# Side-chain recognition between a minibinder and methionyl-tRNA formyltransferase

Methionyl-tRNA formyltransferase formylates the methionine carried by initiator tRNA. The target here came from an uncultured bacterium and may represent one domain of the enzyme.

Target sequence: MVLKTVNAIESNSYTSLPQNDSGSIKHAPKIFKETCEIIWSQSSEAVRNFIRGLSPHPAAWTSIHGKLFKIYLADIVTHEHPDDMRPGEYVTDNETFLHFRTNDGFIAVLELQPEGKKRLKVEDYFRGNKL

Starting sequence of the 79-residue minibinder: HHLSEEEKERILRILEARKEELYRQKERLVARYEAAGGGDIFPGEPMSPVDARLLMQMLPLHFKIQRVNEAMEAVRAAQ

A model of the two together, with the target as the first chain:
């Protein structure tokens, strides 16, 4: 559904015709929330591509314990294979890494932005925070 | 019915070049909006007209890049 909506926007030359479409502008916050949230239940490659394609603006986002984070840089984990986690669950040492389960592996979050703070490397986030 | 390794390589180069062009368009758009004071908004926040316009221009680029990535994956997987 969301992909079809964005395709219709592209088909209407939304980006090639500078129009003041108050309907599209009014719906922009909902579109951001619905189309830029990371869906962890995909392949790690699809998740990494999604994050890269939206970085740095508007940025892919996720919620962790009710707090909003933009995710700017991520990579596929090649060495960790916990077998009992569901997509969207995470593992961390609260010091050096934050890894999210996907359908076929893990994504290492490398740079993020907590709501109300600046963009940080994950290790810098953990100097002042824990999850 | 099959793609030779030479054909795959040629197609992947074209797709990579297209992806790089789309990223350059994205970079120019980002620079324009940052210069105009476009900002660092989060889901659930009010969105200024500048930020809303940035979003609505960035999403088509994002989905075009996504389709190029999918095409590259399909080419790599082809026999």
């Amino acid at each position: 559904m969301v992909l079809k909506t964005v395709n219709a926007i592209e088909s209407n030359s939304y980006t090639s015709l500078p129009q003041n479409d108050s309907g599209s502008i009014k719906h922009a916050p909902k579109i951001f929330k619905e189309t830029c949230e990371i869906i962890w239940s995909q392949s790690s490659e699809a998740v990494r591509n999604f994050i890269r394609g939206l970085s740095p603006h508007p940025a892919a986002w996720t919620s962790i314990h009710g707090k909003l984070f933009k995710i700017y840089l991520a990579d596929i984990v090649t060495h960790e294979h916990p077998d009992d986690m569901r997509p969207g669950e995470y593992v961390t040492d609260n010091e050096t890494f934050l890894h999210f389960r996907t359908n076929d592996g893990f994504i290492a979050v490398l740079e993020l932005q907590p709501e109300g703070k600046k963009r940080l490397k994950v290790e810098d986030y953990f100097r002042g925070n824990k999850l | 019915h099959h793609l030779s390794e030479e054909e795959k390589e040629r197609i992947l180069r074209i797709l990579e070049a297209r992806k790089e062009e789309l990223y350059r368009q994205k970079e120019r758009l980002v620079a324009r909006y940052e210069a105009a004071g476009g900002g660092d908004i989060f889901p659930g926040e009010p969105m200024s007209p500048v930020d809303a316009r940035l979003l609505m221009q960035m999403l088509p680029l994002h989905f075009k890049i996504q389709r190029v990535n999918e095409a590259m994956e399909a080419v790599r997987a082809a026999q």

The site on the target combined nonpolar residues around Pro29, Ile31 and Phe32, a helix and loop running from Asn49 to Pro58, and strands bearing Trp61, Leu68 and Lys70. The binder met it with two helices and their connecting loop. All structures and binding effects were predicted, not measured, and may be mistaken.

Each variant was made from, and compared with, the best binder up to that point, called the parent sequence.

## K26A

The K26A variant was predicted to bind about as well as the parent sequence. In the binder's first helix, Lys26 had donated hydrogen bonds to the target backbone at Arg52, Gly53 and Ser55, whereas alanine made no lasting contact. Elsewhere, binder Glu34 lost its hydrogen bond to target His57, while binder Ile41 gained packing on that residue and binder His62 bonded to the backbone of target Gly53. These gains may have offset the losses. The edit was not kept.

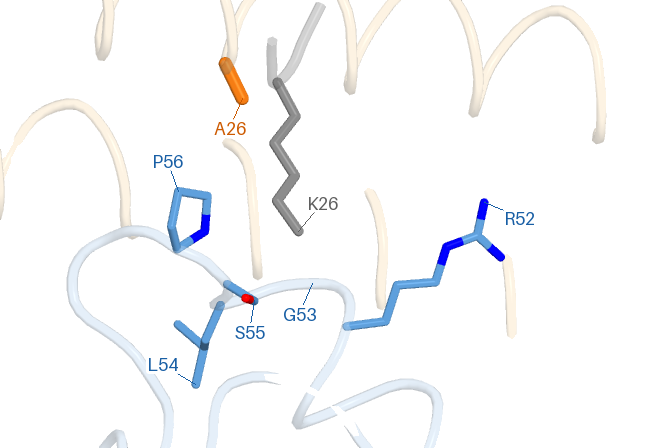
K26A beside target Arg52, Gly53 and Ser55, with the old side chain in gray, the new one in orange and target residues in blue. The close-ups each come from a single predicted structure, whose polar contacts are dashed; the description keeps to bonds found in a majority of the models.

## M47P

When M47P was modeled, the complex was greatly stabilized. In the binder's loop, Met47 had rested against target Ala28, Pro29 and Phe32, of which proline touched only Pro29. Binder Tyr23 and Met56 gained packing on target Gly53 and Phe32, respectively, although losses included the salt bridge from binder Asp40 to target Lys70.

These exchanges did not explain so large a gain. Proline restricts backbone rotation, so it may have held the loop in a shape suited to the site. M47P entered the parent sequence.

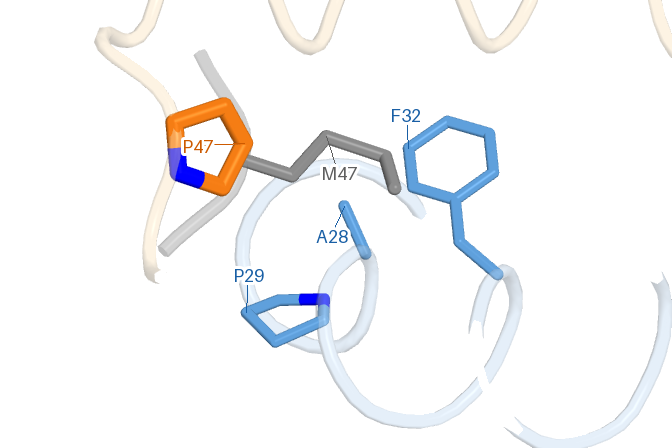
M47P with target Ala28, Pro29 and Phe32.

## Y23N and H62M

Together, Y23N and H62M were predicted to make a far looser binder. Tyr23, in the binder's first helix, had lain against target Arg52 and Gly53, and His62, in the second, against target Phe50 and Leu54. The variant could not be placed reliably on the target. Removing two rings from the same stretch of the site plausibly cost packing, but neither edit could be blamed alone. Both were dropped.

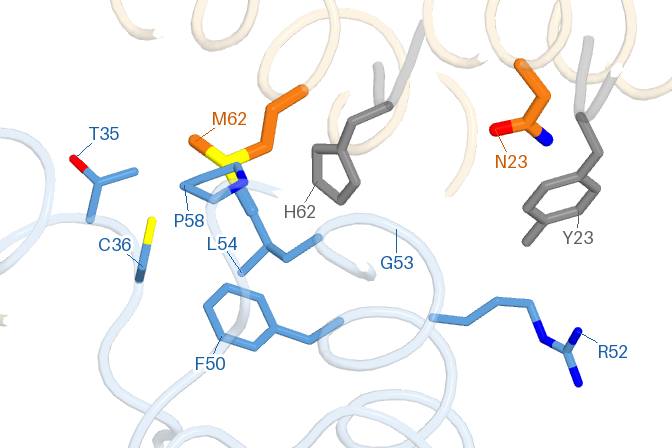
Y23N and H62M with target Phe50, Arg52, Gly53 and Leu54.

## E5P

With E5P introduced, the computed affinity held steady. Neither glutamate nor proline made sustained contact with the target from this position at the start of the binder's first helix. Proline is often tolerated in a helix's first turn, where its missing amide hydrogen matters little. The parent sequence kept Glu5.

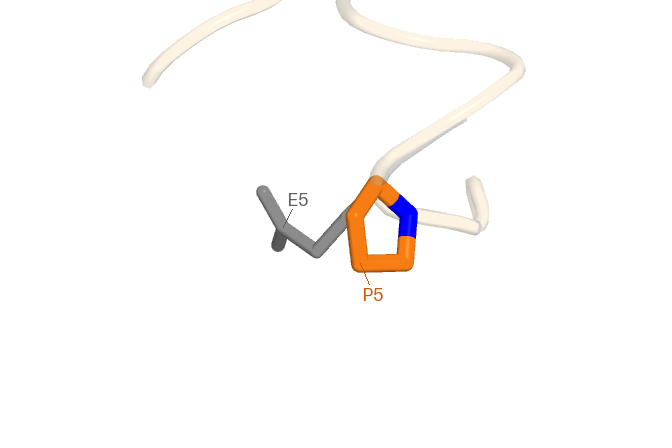
E5P, with the old binder laid onto the new pose and no target residue near enough to draw.

## E27A

When E27A was introduced, the modeled complex was essentially no different in strength. Position 27, in the binder's first helix, had no regular partner on the target before or after. A new contact between binder Lys64 and target Ser13 brought no evident benefit, and the edit was set aside.

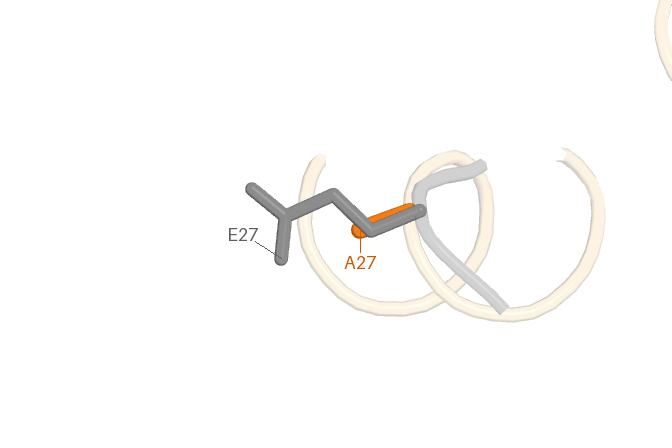
E27A, with no target residue close enough to be shown.

## I11T

Compared with the parent sequence, I11T was expected to bind equally well. Ile11, in the binder's first helix, had touched target Val2, and threonine did the same. Also branched at the beta carbon, it probably supplied enough nonpolar surface. Binder Arg67 lost contact with target Ser13 at no apparent cost. Ile11 was retained.

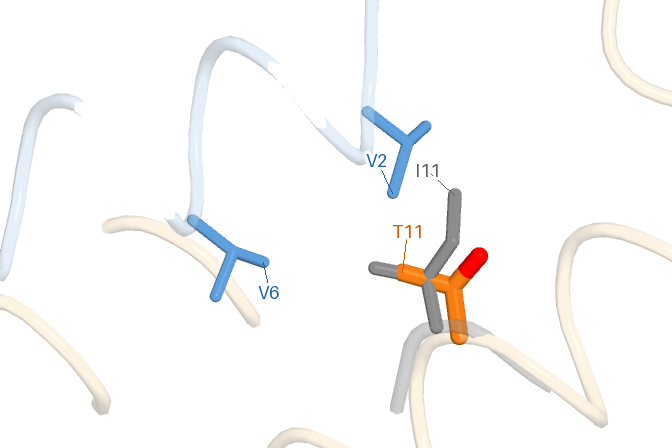
I11T with target Val2 and Val6.

## K26S and M56S

When K26S and M56S were modeled together, the complex was severely destabilized, and no dependable binding geometry emerged. Binder Lys26 had hydrogen-bonded to the target backbone at Gly53, Ser55 and His57, while Met56, in the second helix, had fitted against target Ser24, Ile31 and Phe32.

Small, polar serine is a poor replacement for methionine on a largely hydrophobic patch. The earlier tolerance of K26A also pointed toward M56S, though that result involved another side chain and another parent sequence. Neither edit was kept.

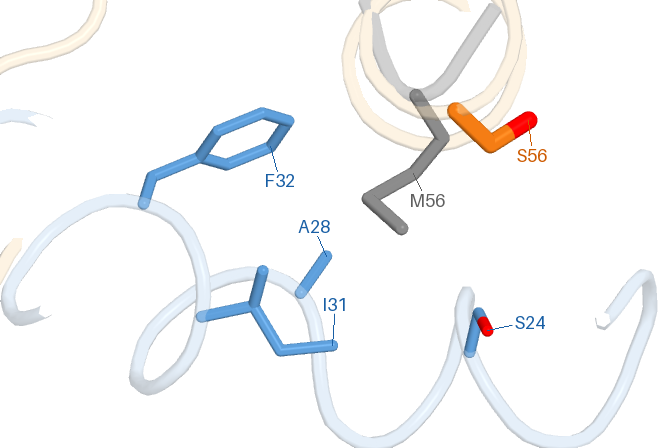
M56S with target Ser24, Ala28, Ile31 and Phe32, the variant being laid onto the earlier design's pose.

## E34Y and R67L

E34Y with R67L likely made a much looser binder, according to the prediction. Glu34, in the binder's first helix, had both packed against and hydrogen-bonded to target His57, and Arg67, in the second, had touched target Ser13. The variant's placement was too uncertain to reveal new contacts. Exchanging charged residues for more hydrophobic ones may have suited these polar partners poorly, but the two effects could not be separated. The pair was discarded.

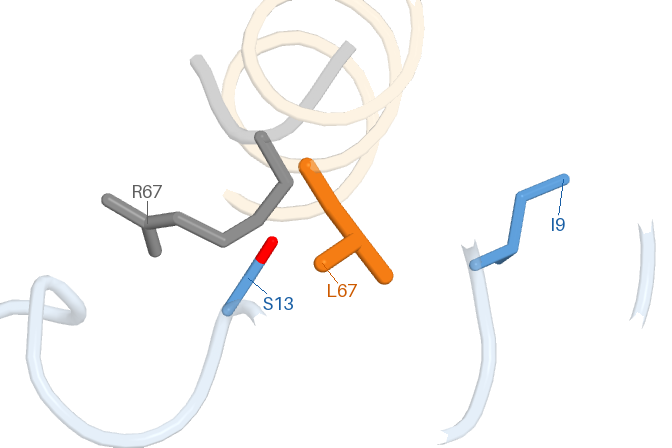
R67L with target Ile9 and Ser13.

## E34T and M56V

With E34T and M56V introduced, the predicted affinity fell sharply. Binder Thr34 no longer engaged target His57, and binder Val56 touched target Ile25 in place of Ser24, Ile31 and Phe32. Both replacements were shorter, so lost reach was a reasonable explanation. Each position had now appeared in two heavily penalized pairs without being edited alone. The parent sequence stood.

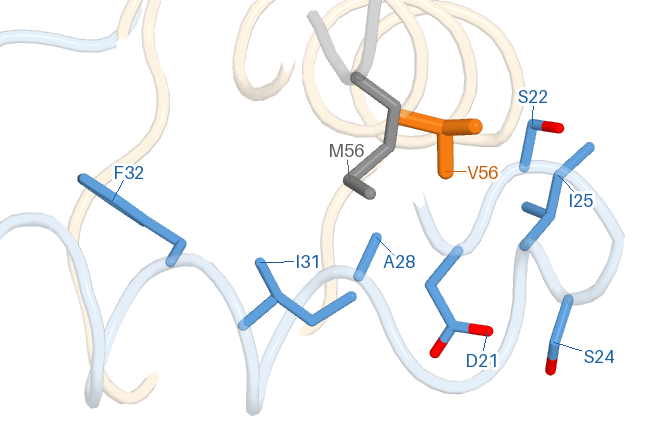
M56V with target Ser24, Ile25, Ile31 and Phe32.

## I41L and N69Y

When I41L and N69Y were introduced, the modeled complex was tighter. In the binder's loop, Leu41 preserved a hydrogen bond to target Lys70 made through its own backbone. In the second helix, Tyr69 lay against target Asn49, as asparagine had. Binder Met58 and His62 gained packing on target Pro58 and Gly53, respectively, although binder Glu45 came near the similarly charged target Glu115.

The broader face of tyrosine, or a small adjustment around leucine, may have seated the binder better. Both edits were carried forward, with the credit undivided.

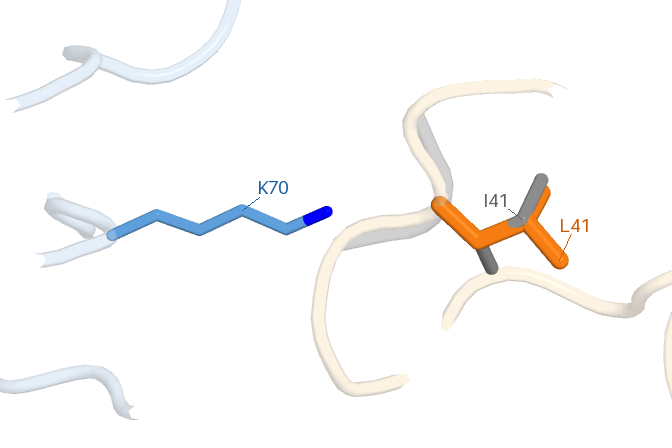
I41L with target Lys70.

## F63Y

Against the new parent sequence, F63Y was predicted to bind worse. Phe63, in the binder's second helix, had packed against target Leu17 and Thr35, and tyrosine kept both partners. Elsewhere, binder Tyr23 lost contact with target Arg52. The local contacts did not explain the decline, though the added hydroxyl may have been costly to accommodate beside leucine. The edit was rejected.

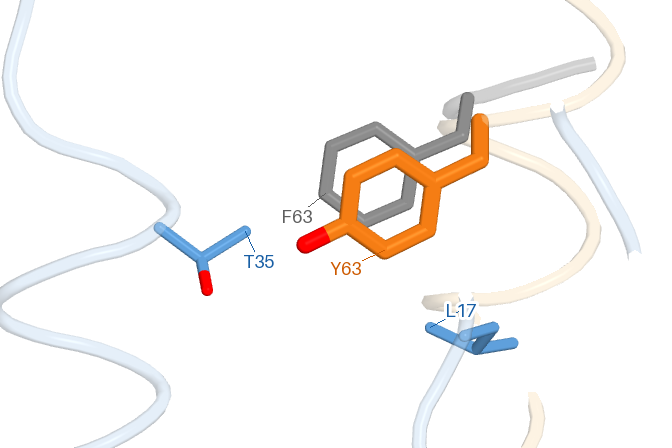
F63Y with target Leu17 and Thr35.

## H62F and F63R

When H62F and F63R were modeled together, the stability of the complex was practically unaffected. Binder Phe62 covered target Phe50, Gly53 and Leu54, as histidine had. Binder Arg63 still touched target Leu17, perhaps through its aliphatic stem, but no longer Thr35. This variant alone could not distinguish two harmless edits from two that compensated for each other. It was not adopted.

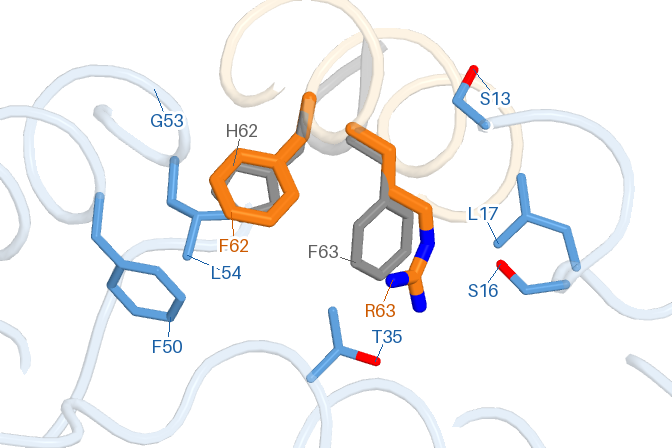
H62F and F63R with target Leu17, Thr35, Phe50, Gly53 and Leu54.

## H62F

On its own, H62F was predicted to make the binder neither tighter nor looser. Phenylalanine again met target Phe50, Gly53 and Leu54, while binder Met58 lost its contact with target Pro58. The tolerance suggested that a flat ring mattered more here than the nitrogen atoms of histidine. His62 stayed in the parent sequence.

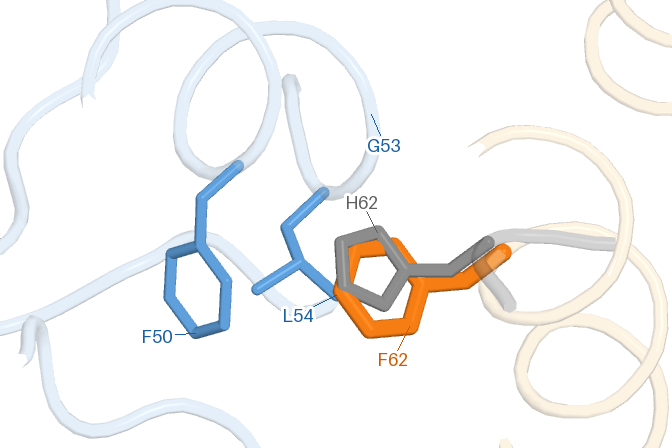
H62F with target Phe50, Gly53 and Leu54.

## F63R

With only F63R introduced, the computed affinity fell. Arginine kept target Leu17 but lost Thr35, and the edit was dropped. Taken with F63Y, this suggested that the patch preferred a nonpolar ring, at least when the binder carried His62. Why the penalty disappeared alongside H62F was not evident from the contacts, but the neighboring edits did not appear to act independently.

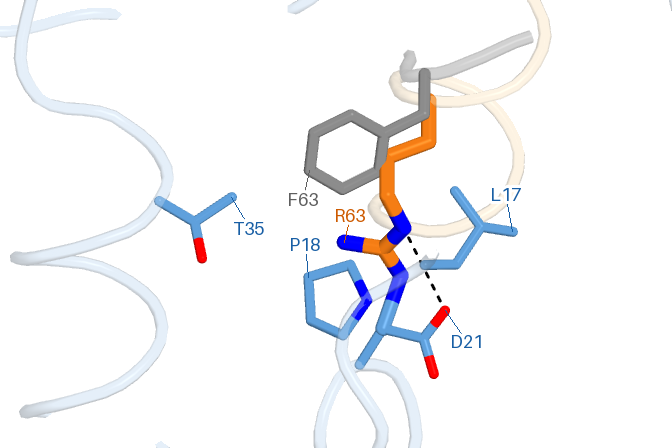
F63R with target Leu17, Pro18, Asp21 and Thr35.

## Q66M

When Q66M was introduced, the predicted complex was far weaker. Gln66, in the binder's second helix, had hydrogen-bonded to the backbone of target Asn49. Methionine packed against target Asn49 and Phe50, and binder Leu41 gained contact with target Phe32. Although similar to glutamine in length, methionine has no side-chain donor, and the added packing apparently could not replace a directed bond to the backbone. Gln66 was retained.

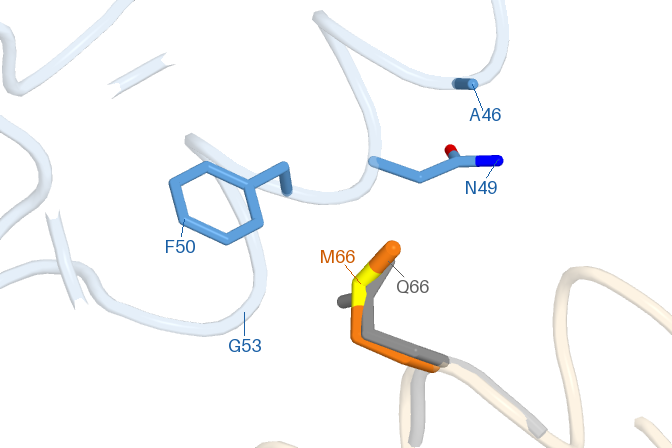
Q66M with target Ala46, Asn49, Phe50 and Gly53.

## R67Y and Y69N

The variant carrying R67Y and Y69N was expected to bind worse than the parent sequence. Binder Arg67 had only grazed target Ile9 and Ser13, whereas tyrosine leaned on target Val6. Binder position 69, returned to asparagine, still met target Asn49.

Binder Arg53 lost target Ile25, and the contacts that binder Met58 and His62 had gained with I41L and N69Y also disappeared. That pattern was consistent with a contribution from Tyr69, but the accompanying R67Y prevented a firm assignment. Neither edit was kept.

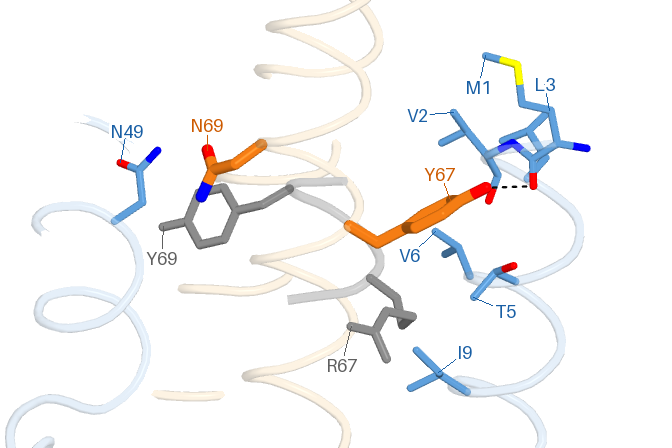
R67Y and Y69N with target Val6, Ile9 and Asn49.

## M47P, I41L and N69Y together

The best design overall carried M47P, I41L and N69Y. It was predicted to bind far better than the starting design, with a confidently modeled interface.

Final sequence: HHLSEEEKERILRILEARKEELYRQKERLVARYEAAGGGDLFPGEPPSPVDARLLMQMLPLHFKIQRVYEAMEAVRAAQ

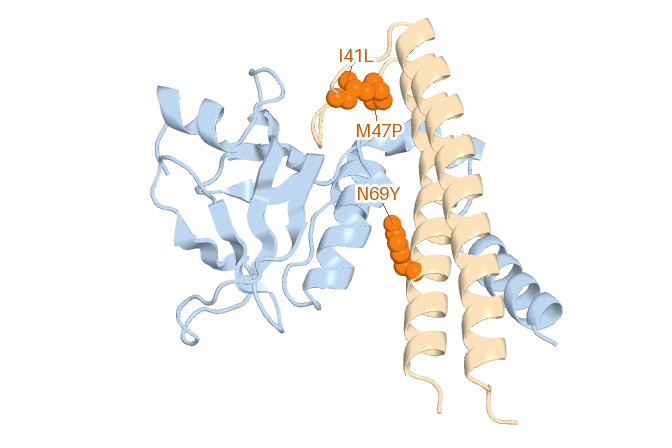
The whole final complex, with the target in pale blue, the binder in pale orange and the side chains changed by I41L, M47P and N69Y as orange spheres.

## What the target asked of a binder

The predictions favored a mixture of hydrogen bonding and ring packing along the target segment from Asn49 to His57. The clearest polar requirement was binder Gln66, bonded to the target backbone, whereas the bonds from binder Lys26 were dispensable in the starting design. Binder Tyr23, His62 and Tyr69 supplied the rings, with phenylalanine serving equally at position 62. The evidence for both tyrosines came only from paired edits.

Nonpolar side chains were favored at binder position 63, with phenylalanine against target Leu17 and Thr35, and probably at 56, with methionine reaching target Ile31 and Phe32. In the binder's loop, proline at 47 gave the largest predicted gain, and leucine at 41 was favored in company with Tyr69. Binder Phe42 and Pro43 covered the target's strands but were never varied, and the edits at binder positions 5, 11 and 27 made little difference.

The predictions argued against trading the hydrogen bond of binder Gln66 for packing, or placing tyrosine or arginine at 63 beside His62. Less certainly, because those edits came in pairs, they also discouraged shortening binder Met56, replacing Glu34, or removing the rings at 23 and 62 together.